# Substitutions in a nanobody against a Zavarzinia HTH protein

The target was an HTH cro/C1-type domain-containing protein from Zavarzinia: MSAARALFAVVTALAQARLEKGLTLEAVASRVGVSAQALDQWERRQVMPRLENLFGWARALGMTIRVTSGEDQ

The starting nanobody, numbered sequentially along its chain, was: QVQLVESGGGPVEAGGSLRLSCAASGRTSSIYFMAWFRQAPGKEREFLSVLNWRDGSTSIADSVKGRFTMSRDPAKITVYLQMNGLKPEDTAVYYCAASPFFIIVDSSYSGQYEDWGQGTQVTVSS

Modelled complex:
Amino acid sequence: MSAARALFAVVTALAQARLEKGLTLEAVASRVGVSAQALDQWERRQVMPRLENLFGWARALGMTIRVTSGEDQ
Amino acid sequence: QVQLVESGGGPVEAGGSLRLSCAASGRTSSIYFMAWFRQAPGKEREFLSVLNWRDGSTSIADSVKGRFTMSRDPAKITVYLQMNGLKPEDTAVYYCAASPFFIIVDSSYSGQYEDWGQGTQVTVSS
Repeated sequence: MSAARALFAVVTALAQARLEKGLTLEAVASRVGVSAQALDQWERRQVMPRLENLFGWARALGMTIRVTSGEDQ
Repeated sequence: QVQLVESGGGPVEAGGSLRLSCAASGRTSSIYFMAWFRQAPGKEREFLSVLNWRDGSTSIADSVKGRFTMSRDPAKITVYLQMNGLKPEDTAVYYCAASPFFIIVDSSYSGQYEDWGQGTQVTVSS
């Protein structure tokens, strides 16, 4: 549950960033190397991007994905 | 349910420095990232910095890189934003935020941060 919530928060942040930057689905999708339809499905949570495309999506927006370790000790 | 309390804001002359603090309490074991944002009047909230609570590493937004530094005191469960070379453009309400998610993006989207402080005003006069 927590991992799925975290992933959806990432997807939502990327979708919002595109809108805030005034970029079209076509422009961002071209930078990622996917169709605008695929990007639209990701933003609508209809299809989850493969992991490679998630990172490419963030890079296309000039953004960085950060990961941390779980509870240690 | 993490409570965040910012402090250290106030008036400052251009060129001056301030150190903001954000003390966390409550279910602090759920914190993976802590961040600073700011919001100037009539503008959207701006991401400034994020700290990975698990290893203490930080990242600073390019717009303030070289002037602002984020740090922490893990014993006090507190993060800091050291702001040097302040400009009138830095006038804003500064917010501390905490994320319970082990993965985030650097972005202006606040939904990655579930807990927020009430903000502290920084006013930089010329």

All structures and outcomes here came from computational predictions of the interface, not from measurements.

## Glu114Leu

The Glu114Leu mutant was predicted to bind far less tightly than the template, the best design so far. In the binder's CDR3, Glu114 had formed a salt bridge with target Arg5. Leucine could not pair with that charge, which probably explained why no reliable pose emerged. The starting design remained the template.

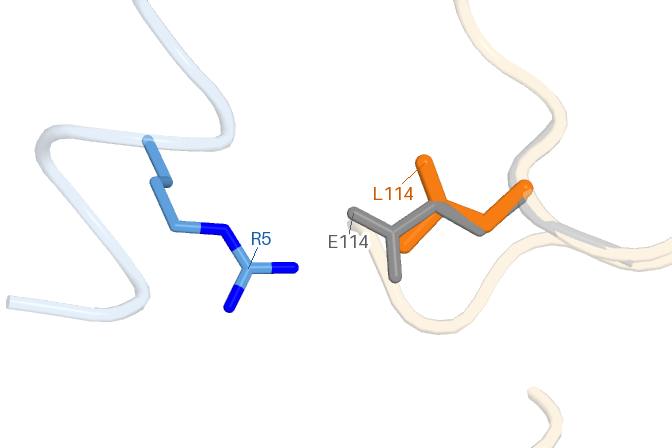
Glu114Leu overlaid on the template's pose beside Arg5, with the old side chain gray, the new one orange and target residues blue. The close-ups each come from a single predicted structure, whose polar contacts are dashed; the text goes by what most predictions agree on, which may be fewer bonds.

## Phe33Arg

My reading of the prediction was that Phe33Arg greatly weakened binding. The CDR1 phenylalanine had rested against target Arg66 and Thr68, whereas the mutant could not be placed with confidence and was dropped. Trading a ring for a positive charge beside Arg66 plausibly cost packing and added repulsion.

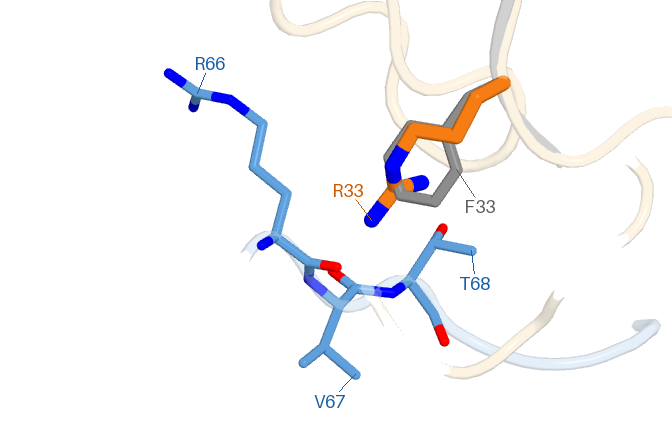
Phe33Arg overlaid on the template's pose, with target Arg66, Val67 and Thr68.

## Phe33Tyr+Asn52Gln+Ser108Asp

The Phe33Tyr+Asn52Gln+Ser108Asp form gripped the target more tightly in the model and became the template. Tyr33 kept the ring's packing and added hydrogen bonds to the backbone of target Arg66 and Thr68. In CDR2, Gln52 preserved a hydrogen bond to Thr68 and also packed against it. In CDR3, Asp108 replaced a hydrogen bond to target Glu20 with a nearby like charge, seemingly a drawback. No single substitution could be credited.

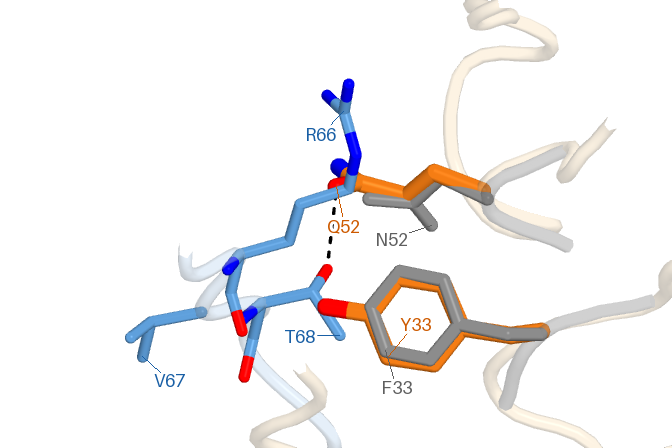
Phe33Tyr and Asn52Gln with target Arg66, Val67 and Thr68.

## Phe101Thr+Ile103Leu+Ser107Arg

The computed outcome of Phe101Thr+Ile103Leu+Ser107Arg was a large loss of engagement. In CDR3, Phe101 had covered target Met1, Arg5, Ala6 and Ala9, and Ile103 had nestled among Ala6, Leu7, Ile65 and Val67; Ser107 had only grazed the target. Lost hydrophobic packing was a possible cause, but the mutant had no dependable pose. The template stood.

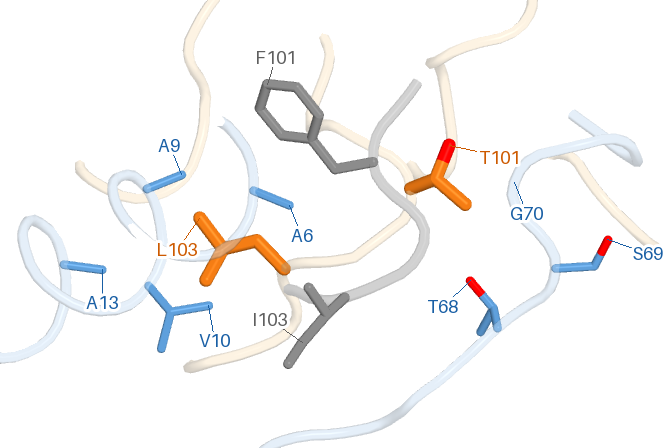
Ile103Leu and Phe101Thr with target residues including Ala6, Ala9, Val10 and Thr68.

## Arg54Asn+Thr58Glu+Phe102Met

Next came Arg54Asn+Thr58Glu+Phe102Met, which was predicted to bind more strongly and became the template. In CDR2, Asn54 hydrogen-bonded to target Thr68 where arginine had reached Ser69, and position 58 made no lasting contact before or after. In CDR3, Met102 kept the backbone pairing with Thr68, while its packing moved from target Ala3 and Val67 to Thr68 and Ser69. A closer fit around Thr68 may have helped.

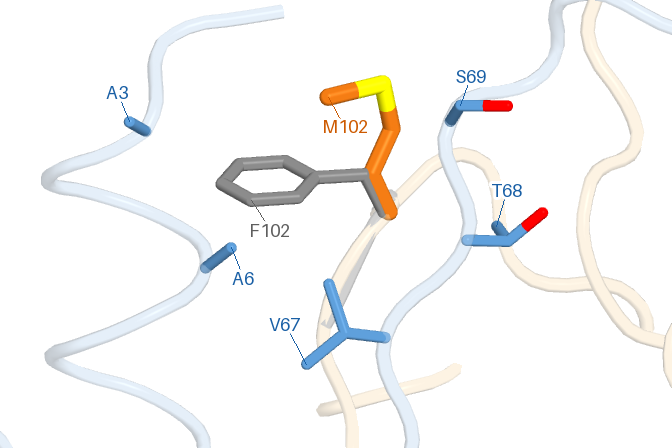
Phe102Met with target Ala3, Ala6, Val67, Thr68 and Ser69.

## Tyr33Leu+Gln52Asn+Glu114Leu

For predicted binding, Tyr33Leu+Gln52Asn+Glu114Leu was highly detrimental. It removed the ring lying on target Arg66 and Thr68, shortened an amide contacting Thr68, and took away the partner of target Arg5. The mutant had no convincing pose and was discarded. Glu114Leu, already damaging alone, might have been enough.

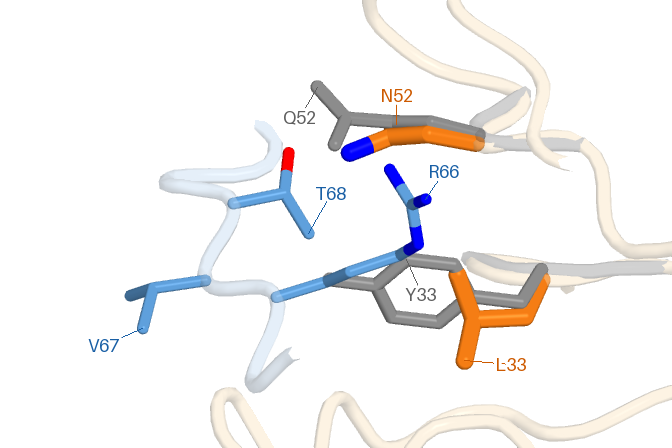
Tyr33Leu and Gln52Asn overlaid on the template's pose, with target Arg66, Val67 and Thr68.

## Asp106His+Ser107Asp+Asp108Asn

The Asp106His+Ser107Asp+Asp108Asn mutant was expected to bind far less tightly and was not kept. In CDR3, Asp106 had paired with the backbone of target Thr64 and formed a salt bridge with Arg66. Neither moving the acid one position along nor removing the like charge near target Glu20 appeared to compensate, although the new pose was uncertain.

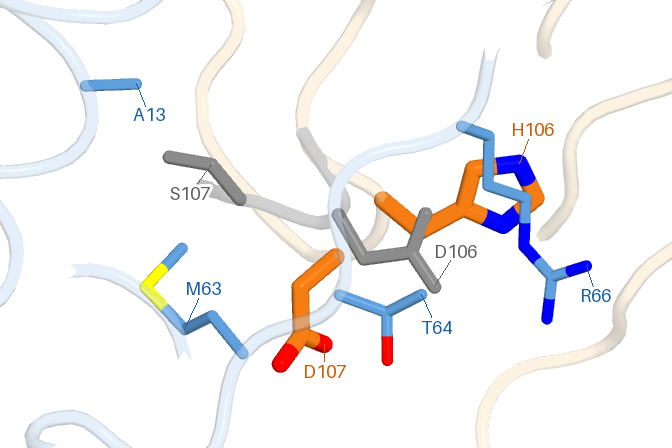
Asp106His and Ser107Asp with target Ala13, Met63, Thr64 and Arg66.

## Asp106Asn

I took the prediction to mean that Asp106Asn alone sharply weakened binding. Asparagine kept the backbone pairing with target Thr64 and even added contacts there, but lost the salt bridge and packing with Arg66. The binder's Val50 and Ser59 also let go of that arginine. With side-chain size nearly unchanged, charge seemed to be what mattered. Asp106 stayed.

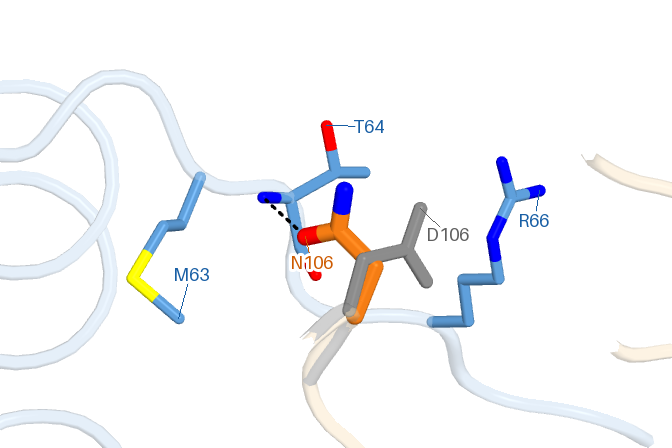
Asp106Asn with target Met63, Thr64 and Arg66.

## Asn54Arg+Met102Phe+Gln112Asn

The Asn54Arg+Met102Phe+Gln112Asn form had a much looser modelled grip and was set aside. The reversions at 54 and 102 gave up a hydrogen bond and packing at target Thr68, though the backbone pairing survived. In CDR3, Gln112 had leaned on target Ala9, while Asn112 merely brushed Ala13. The binder shifted, and its Tyr33 lost its hydrogen bonds to the target backbone.

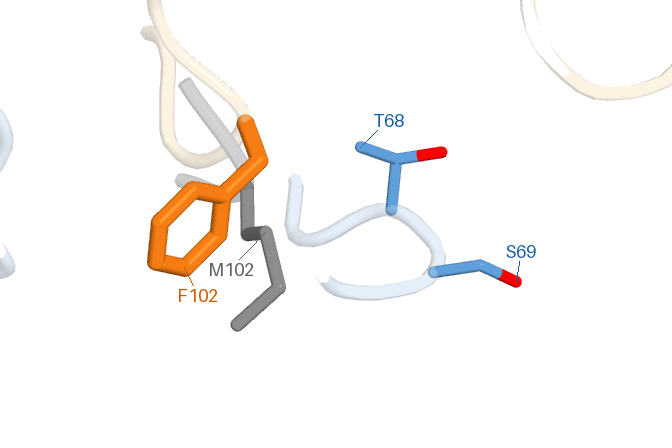
Met102Phe with target Thr68 and Ser69.

## Ser59Leu+Phe101Tyr+Asp106Ser

For engagement of the target, Ser59Leu+Phe101Tyr+Asp106Ser brought a large predicted loss. Target Arg66 lost its salt bridge to binder Asp106, its hydrogen bond to Ser59 and its packing against Val50. New hydrogen bonds, from binder Ser57 to Arg66 and from Tyr101 to target Arg5, apparently could not make up for this. The template was unchanged.

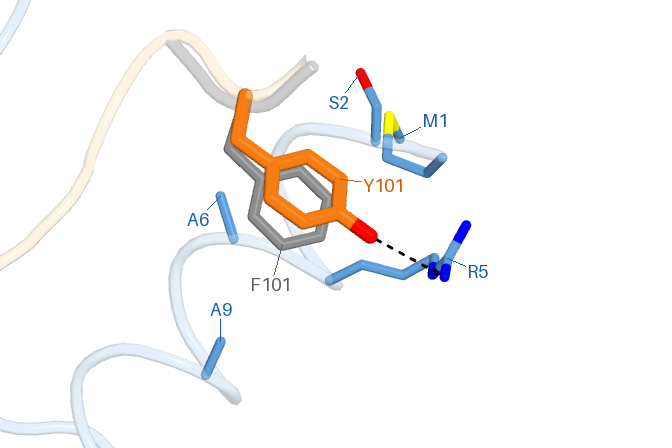
Phe101Tyr with target Met1, Ser2, Arg5, Ala6 and Ala9.

## Tyr33Leu+Ile103Val+Val105Ile

On evaluation, Tyr33Leu+Ile103Val+Val105Ile was computed to bind much more weakly and was dropped. In CDR3, Ile103 had fitted against target Leu7, Ile65 and Val67, and Val105 against target Val10, Met63 and Ile65. That surface may have been sensitive to shape, but the ring at binder position 33 was lost too, and no trustworthy pose separated these explanations.

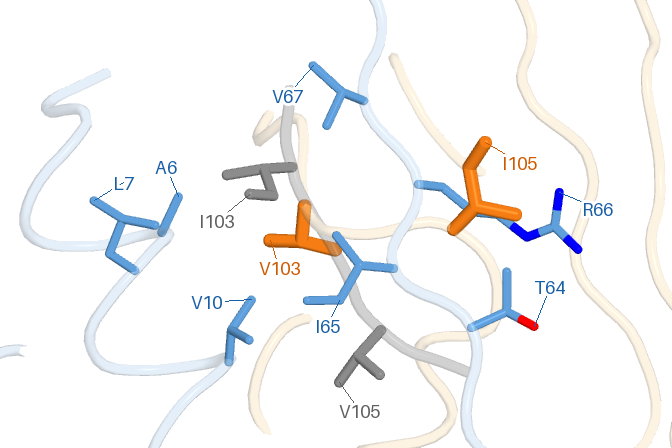
Val105Ile and Ile103Val overlaid on the template's pose, with target residues including Leu7, Val10, Ile65 and Val67.

## Tyr33Phe

For predicted binding, Tyr33Phe was beneficial, and this mutant became the template. Removing the hydroxyl erased the hydrogen bonds to the backbone of target Arg66 and Thr68, while the ring still packed on both. The contacts did not explain the gain; perhaps those bonds had not repaid the cost of taking a hydroxyl out of water.

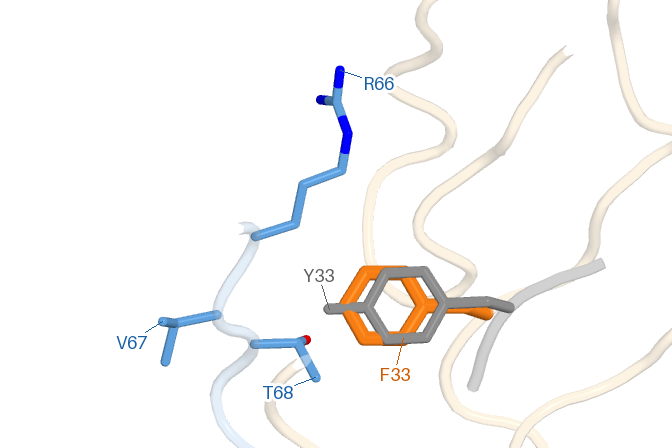
Tyr33Phe with target Arg66, Val67 and Thr68.

## Asn54Asp+Asp106Asn+Ser107Asn

The Asn54Asp+Asp106Asn+Ser107Asn mutant was predicted to hold the target far less tightly, so the template stood. Asn54 had hydrogen-bonded to target Thr68, and Asp106 had paired with target Arg66. No clear pose emerged, but neutralizing Asp106, already costly alone, was the likeliest cause.

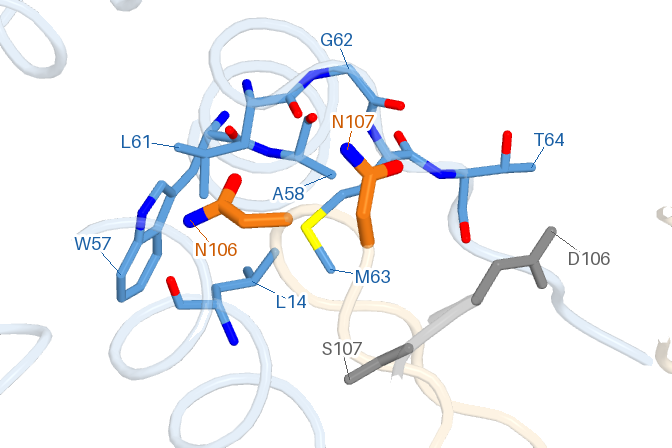
Asp106Asn and Ser107Asn overlaid on the template's pose, with target residues including Leu14, Met63 and Thr64.

## Tyr32Pro+Val105Thr+Gly111Val

My expectation from the model was that Tyr32Pro+Val105Thr+Gly111Val severely weakened binding. In CDR1, Tyr32 had packed against target Thr68 and Gly70 and hydrogen-bonded to the Gly70 backbone. Proline removed that ring, threonine brought a hydroxyl to a position facing hydrophobic target residues, and valine added bulk near target Ala9. Any of these could have hurt. The mutant, whose placement was unresolved, was discarded.

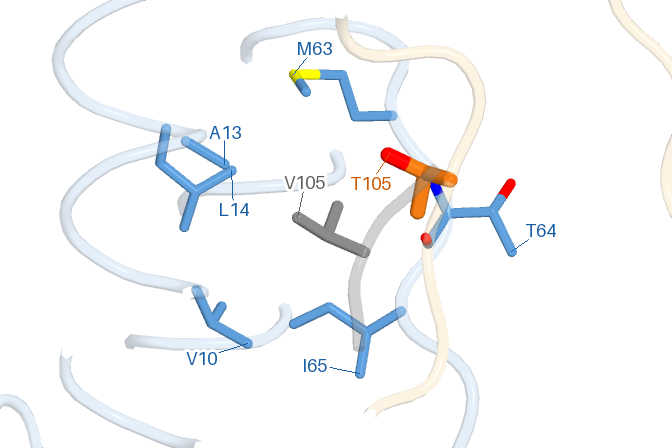
Val105Thr overlaid on the template's pose, with target residues including Val10, Met63 and Ile65.

## Tyr32Leu+Trp53Tyr+Gly111Asn

The Tyr32Leu+Trp53Tyr+Gly111Asn form gripped far less tightly in the prediction and was not kept. In CDR2, Trp53 had lain against target Gln73. Like the previous mutant, this one lacked a reliable pose and replaced both Tyr32 and Gly111, suggesting that the ring by target Gly70 or the small residue by Ala9 mattered.

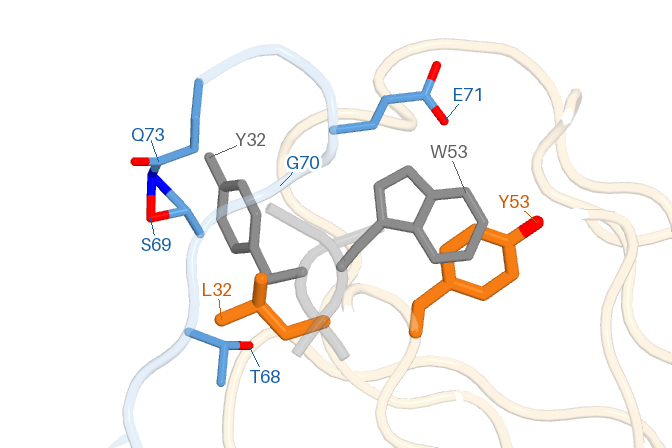
Tyr32Leu and Trp53Tyr with target Thr68, Ser69, Gly70, Glu71 and Gln73.

## Met102Asp+Ile104Asp+Glu114Leu

The modelled result of Met102Asp+Ile104Asp+Glu114Leu was a steep loss of engagement, leaving the template in place. Met102 and Ile104 had paired backbone to backbone with target Thr68 and Arg66, respectively. Aspartate, a poor strand former, may have disturbed that pairing, though losing the salt bridge to target Arg5 could have sufficed. The new contacts could not be established.

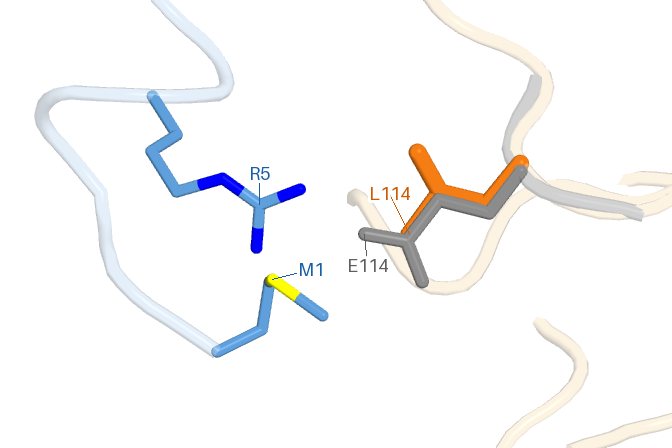
Glu114Leu overlaid on the template's pose, with target Met1 and Arg5.

## Ser59Tyr+Ile103Lys+Asp106Gln

For computed binding, Ser59Tyr+Ile103Lys+Asp106Gln was strongly detrimental, and the template stayed. The binder adopted a different pose, with its Tyr59 meeting target Leu51, Phe55 and Arg59 instead of Arg66. Lys103 paired with the Arg66 backbone but lost isoleucine's hydrophobic packing, and Gln106 only skimmed target Met63. Losing both packing and salt bridge probably undid the original arrangement.

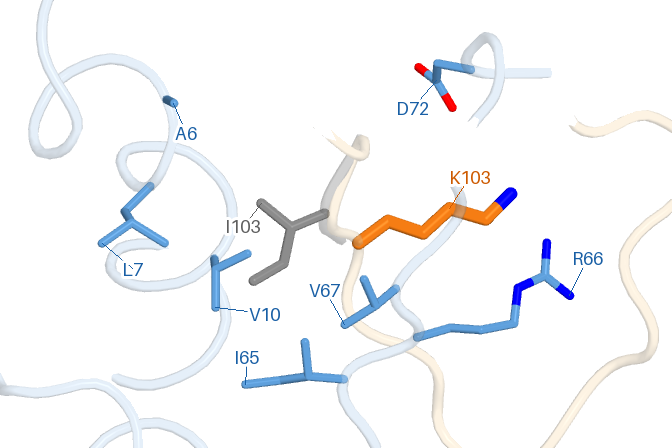
Ile103Lys with target residues including Leu7, Ile65, Arg66 and Val67.

## The final design and what the target favored

The best design was the template left by Tyr33Phe. It differed from the start by Asn52Gln+Arg54Asn+Thr58Glu+Phe102Met+Ser108Asp and was predicted to bind far better, with a confidently modelled interface.

Its sequence was: QVQLVESGGGPVEAGGSLRLSCAASGRTSSIYFMAWFRQAPGKEREFLSVLQWNDGSESIADSVKGRFTMSRDPAKITVYLQMNGLKPEDTAVYYCAASPFMIIVDSDYSGQYEDWGQGTQVTVSS

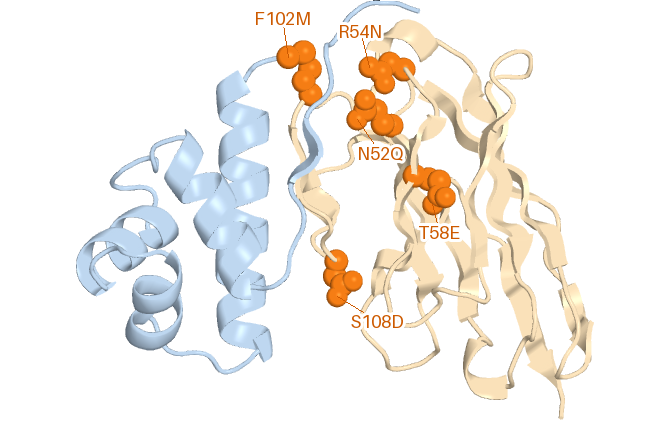
The final complex, with the target pale blue, the binder pale orange and side chains that differ from the start as orange spheres.

The predictions favored a CDR3 whose backbone at 102, 104 and 106 paired with target Thr68, Arg66 and Thr64. Single substitutions gave the clearest preferences: an acid at binder position 106 for target Arg66, another at 114 for target Arg5, and at 33 a phenylalanine, ahead of tyrosine and far ahead of arginine.

Less certainly, since these changed only in combination, the predictions favored hydrophobic Phe101, Ile103 and Val105 against the target's first helix and adjoining strand, with binder Tyr32, Gln52, Asn54 and Met102 gathered around target Thr68. They argued against neutralizing Asp106 or Glu114, placing a positive charge at 33, and probably against putting polar side chains on the hydrophobic patch. Extra hydrogen bonds alone did not ensure better predicted binding.